Engineer: A phenylalanine stands out on one helix of our target, a CheY-like receiver domain from Pseudomonadota.

The target sequence is: MASPAKALNGLRILVVEDNFLAAEVIRVVLEDNGYTVVGPVGRVDDGVRLAEAEALDGAVLDVNLNGDRCFPIAETLRGRGVPFMFLTGYDSSSIPAELRDTQRLGKPILEQQLIDAIGDLLAG

The starting minibinder is: MSPRERALLERVERQMARKEAELEELARRPRSEETEARRLVLKAILYNLKEAQHWLKEGPFGPEHERYLRAILDEVQ

What can we learn by editing the binder?

Analyst: Only what models suggest, since every structure and outcome here is computed, not measured. The starting binder has no reliably predicted position on the target.

Engineer: What about A37T in its second helix, with E75D in its third?

Analyst: That design ranks worse, so the start remains the running best. Neither version docks convincingly, which leaves no contacts to explain the drop.

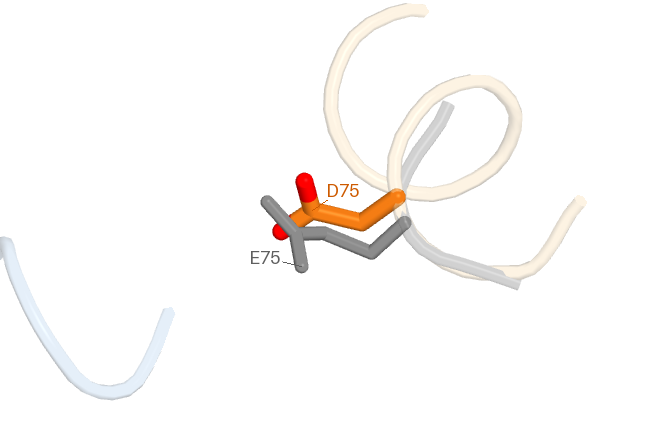
E75D, with no target residue near enough to draw; close-ups show old side chains in gray, new ones in orange and target residues in blue. Throughout, dashed lines are the polar contacts of just the one model drawn; a bond that most other predictions lack is treated as absent in the text.

Engineer: And L9A in the first helix, with A71R in the third?

Analyst: The pair is predicted to be deleterious and is dropped. Placement is still uncertain, so contacts offer no reason.

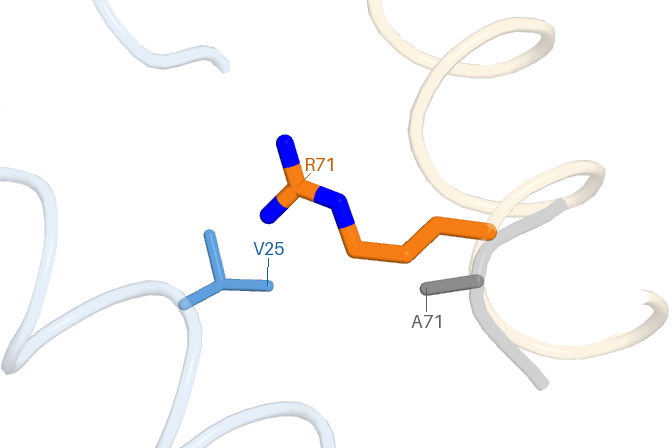
A71R, with target V25.

Engineer: Suppose A71R comes with N48A, in the second helix?

Analyst: This comes out ahead in the prediction and becomes the running best. The binder now has a credible pose, with its R71 against target F20, where arginine's long chain can cover an aromatic ring. Binder A48 makes no consistent contact. A71R also appears in the previous design, so its partner edit seems to matter.

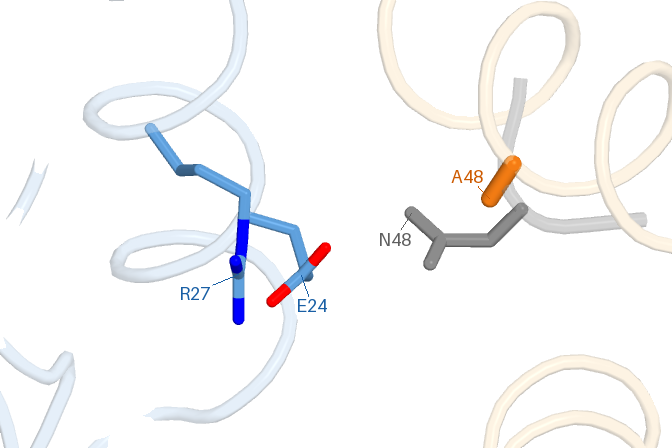
N48A, with target E24 and R27.

Engineer: How do A44W and E75Y fare?

Analyst: They rank far worse and are discarded. In the running best, binder A44 rests on target V25 and V28, and binder E75 on target F20 and L21. With both enlarged, the pose becomes unreliable. Tryptophan may not fit where alanine lets the helices lie close.

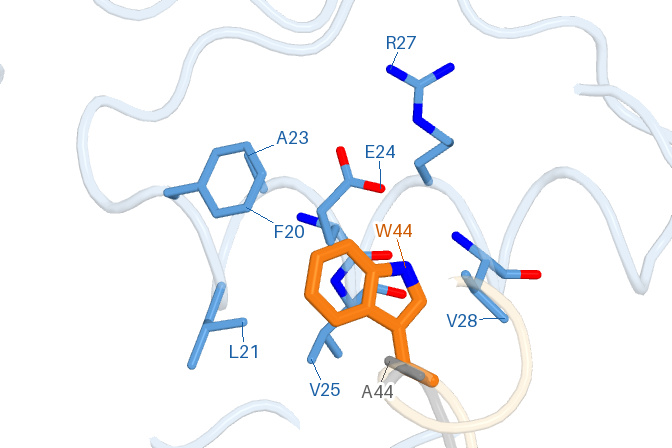
A44W laid onto the earlier pose, with target residues including E24, V25 and V28.

Engineer: What about Y47R with I72F?

Analyst: The combination is predicted to be harmful, and the running best stands. Binder Y47 touches target V28 and binder I72 touches target F20 before the edits; afterward, the docking is uncertain. Either edit could be responsible.

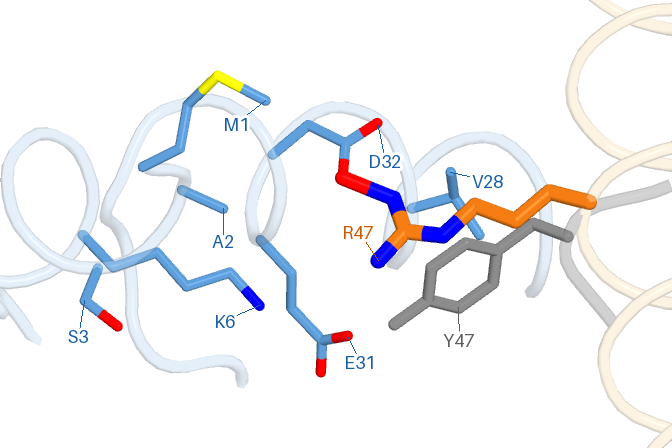
Y47R, with target residues including V28, E31 and D32.

Engineer: And E36N with R71L?

Analyst: That falls far behind in the prediction and is not kept. Binder E36 only grazes target L110, while binder R71 lies on target F20. Leucine might seem a natural partner for that ring, yet this design has no dependable pose.

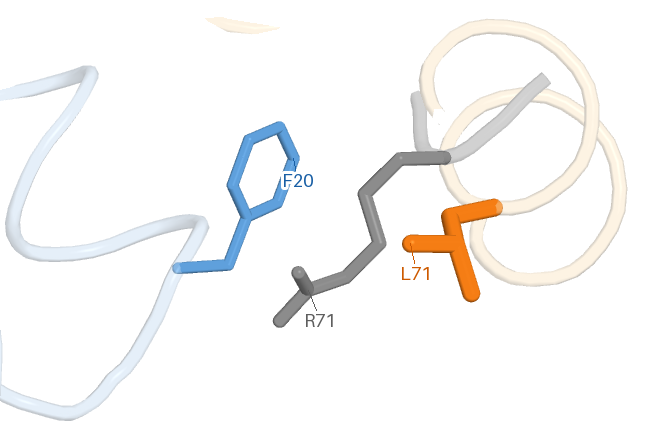
R71L, with target F20.

Engineer: What happens with R71K and E75R?

Analyst: We expect a much weaker binder, so both are set aside. The original residues both meet target F20, and binder E75 also reaches target L21. Although lysine keeps the charge at 71, the pose dissolves. Losing arginine's flat tip or reversing the charge at 75 could each contribute.

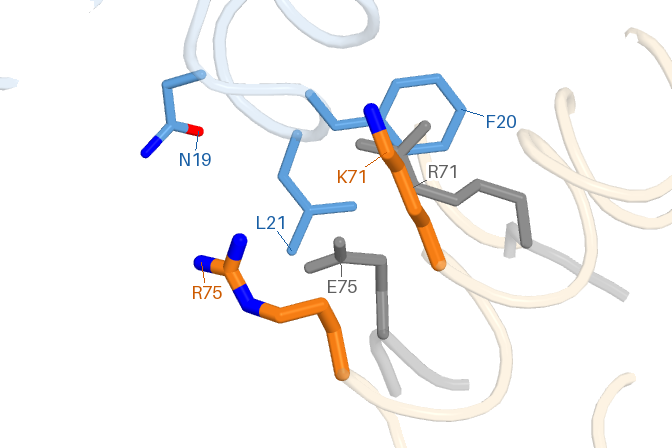
E75R and R71K, with target N19, F20 and L21.

Engineer: How about L40H with V41I?

Analyst: It ranks far worse, leaving the running best unchanged. Binder L40 nestles among target V25, V29, L110 and E111, whereas binder V41 just brushes target V25. No trustworthy pose survives. Polar histidine plausibly suits that largely greasy hollow poorly.

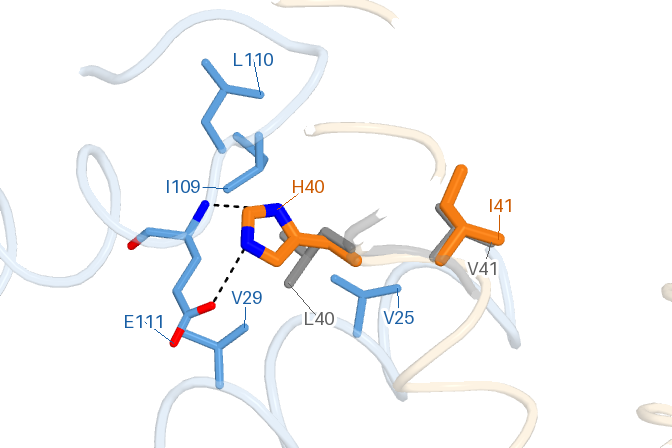
L40H and V41I, with target V25, V29, I109, L110 and E111.

Engineer: And W55S with Y68V?

Analyst: These are predicted to be strongly deleterious and are rejected. Binder Y68 lies against target F20 and E24 and hydrogen-bonds to the latter; binder W55 has no lasting target contact. The edited binder cannot be placed confidently, perhaps through lost interface packing, perhaps because tryptophan supports its fold.

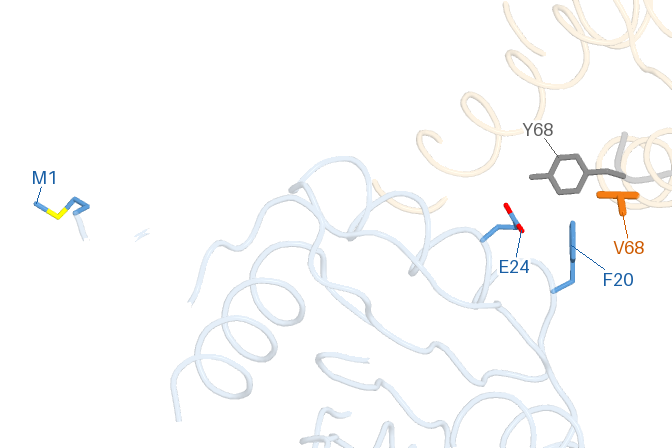
Y68V, with target M1, F20 and E24.

Engineer: What if Y47R is paired with R11E?

Analyst: That is predicted to be beneficial, and both enter the running best. Like the tyrosine, binder R47 touches target V28, but it adds salt bridges to target E31 and D32, despite the nearby positive charge of target R27. Binder position 11 stays clear of the interface. The bridges are a plausible gain, and they cast suspicion on I72F in the earlier pairing, though neither edit is isolated.

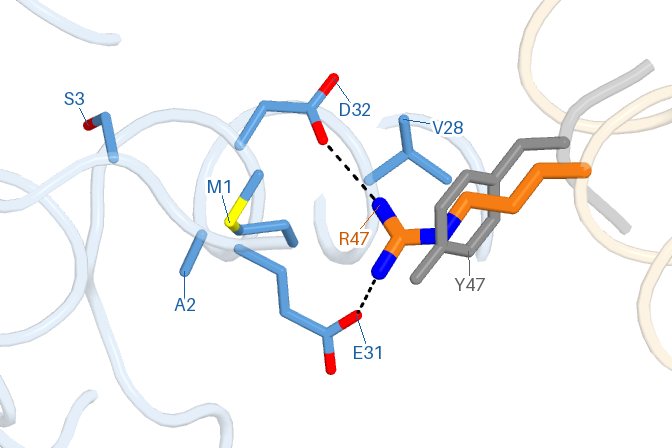
Y47R, with target residues including V28, E31 and D32.

Engineer: What does R47Y do alongside E75A?

Analyst: The design ranks far worse, so binder R47 and E75 stay. Tyrosine keeps the contact with target V28 but forfeits both salt bridges. Alanine still touches target L21 but no longer reaches F20. Both losses may count.

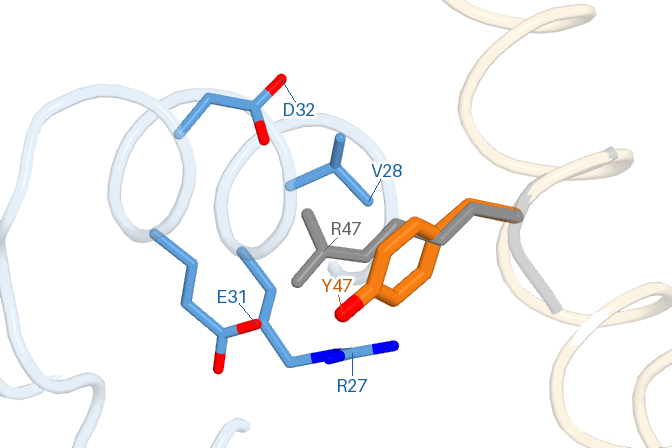
R47Y, with target R27, V28, E31 and D32.

Engineer: And L40H with R71Q?

Analyst: This pair is predicted to be very harmful and goes no further. It replaces the binder's leucine in the hollow by target V29 and L110 and its arginine on target F20, and the pose is lost. Both designs with L40H fare badly, although each carries another edit.

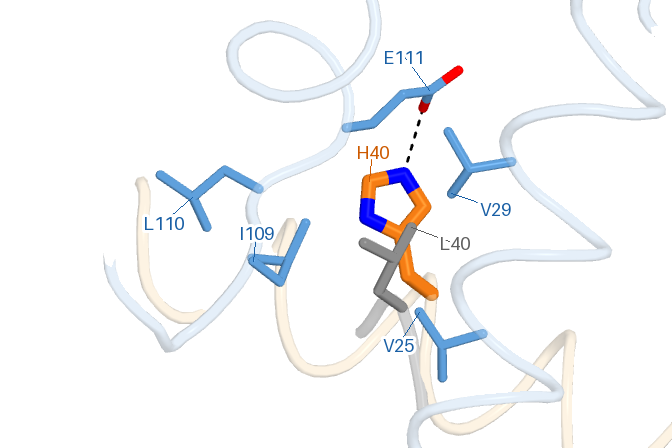
L40H, with target V25, V29, I109, L110 and E111.

Engineer: How about K43R and E51K, both in the second helix?

Analyst: They come out ahead in the prediction and are carried forward. Binder R43 preserves the lysine's salt bridges to target D32 and E111 and adds contact with target V28, which may explain the gain. Binder E51 only skims target R27, and K51 now puts a like charge near it, while binder R47 no longer does.

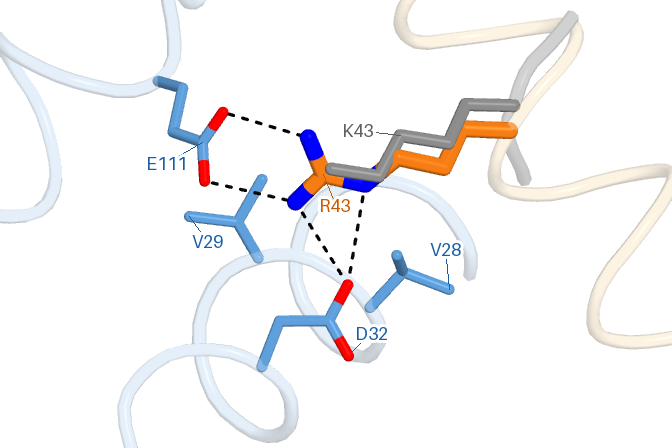
K43R, with target V28, V29, D32 and E111.

Engineer: What about Q15R with V41E?

Analyst: That design is expected to be a stronger binder and becomes the running best. Binder position 15 has no regular target contact either way. Binder V41 touches target V25, and E41 reaches L21 as well, presumably using its longer carbon chain. Meanwhile binder V76 gains contact with target F20, and binder E75 leaves target L21. The credit cannot be divided between the edits.

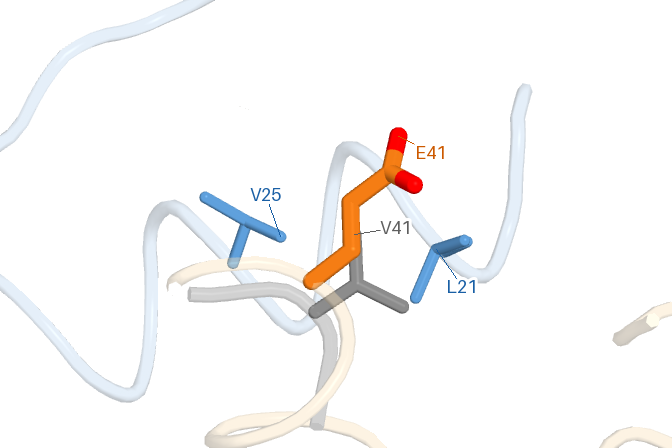
V41E, with target L21 and V25.

Engineer: And Y68I with I72L?

Analyst: Together they are predicted to be neutral, and the running best stays. Binder I68 loses the hydrogen bond to target E24 and hardly reaches F20. Binder L72 keeps the isoleucine's contact with that ring, and binder V76 picks up target L21. So the hydrogen bond looks dispensable here, possibly offset by other packing.

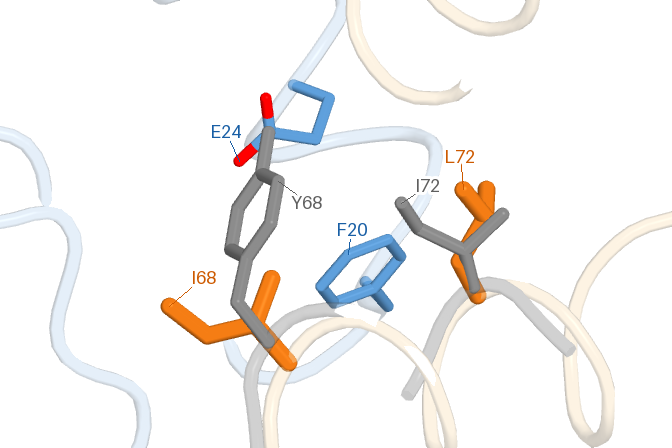
Y68I and I72L, with target F20 and E24.

Engineer: What do E41K and R43G give?

Analyst: A design that ranks far worse and is not adopted. Binder K41 keeps target L21 but loses V25. Glycine gives up the arginine's salt bridges and its contact with target V28, and may loosen the helix. Binder L40, A44 and V76 each lose a contact too. Binder R39 now bridges to target E111 and binder E36 meets target L110, apparently without making up the loss.

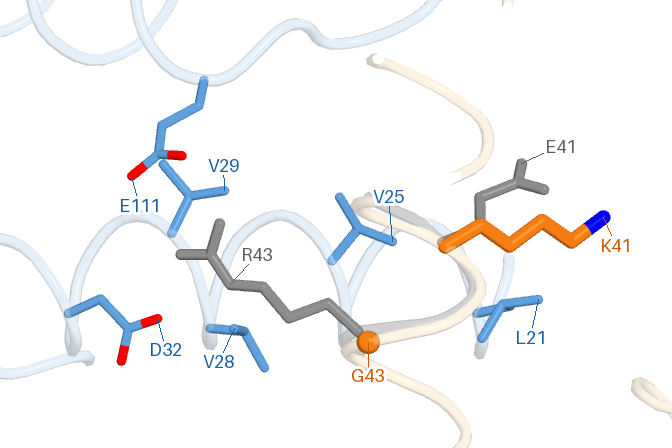
R43G and E41K, with target L21, V25, V28, V29, D32 and E111.

Engineer: Which design is best overall?

Analyst: The one combining R11E, Q15R, V41E, K43R, Y47R, N48A, E51K and A71R. It ranks far better than the start and has a confidently predicted interface.

Its sequence is: MSPRERALLEEVERRMARKEAELEELARRPRSEETEARRLELRAILRALKKAQHWLKEGPFGPEHERYLRRILDEVQ

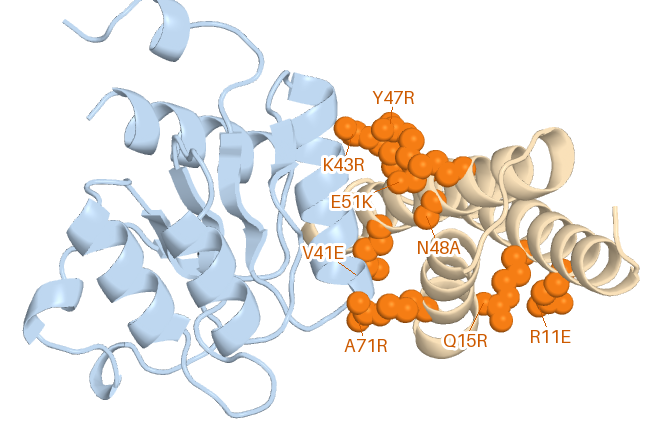
The final complex, with the target pale blue, the binder pale orange and side chains that differ from the start as orange spheres.

Engineer: So what does this target want from a binder?

Analyst: The predictions favor a helix laid along the target's hydrophobic strip of L21, V25, V28 and V29. On the binder, that means leucine at 40 reaching toward target L110, small alanine at 44, and I45 and the carbon chain of E41 against target L21. Arginines at 43 and 47 cover target V28 while pairing with the acidic rim, both with target D32 and R43 also with E111.

Target F20 is surrounded by binder Y68, R71, I72 and V76, with isoleucine at 68 and leucine at 72 tolerated together. The predictions argue against histidine at 40, great bulk at 44, removing the positive charge at 43 or 47, and replacing R71. Since all the edits come in pairs, each of those warnings is an inference.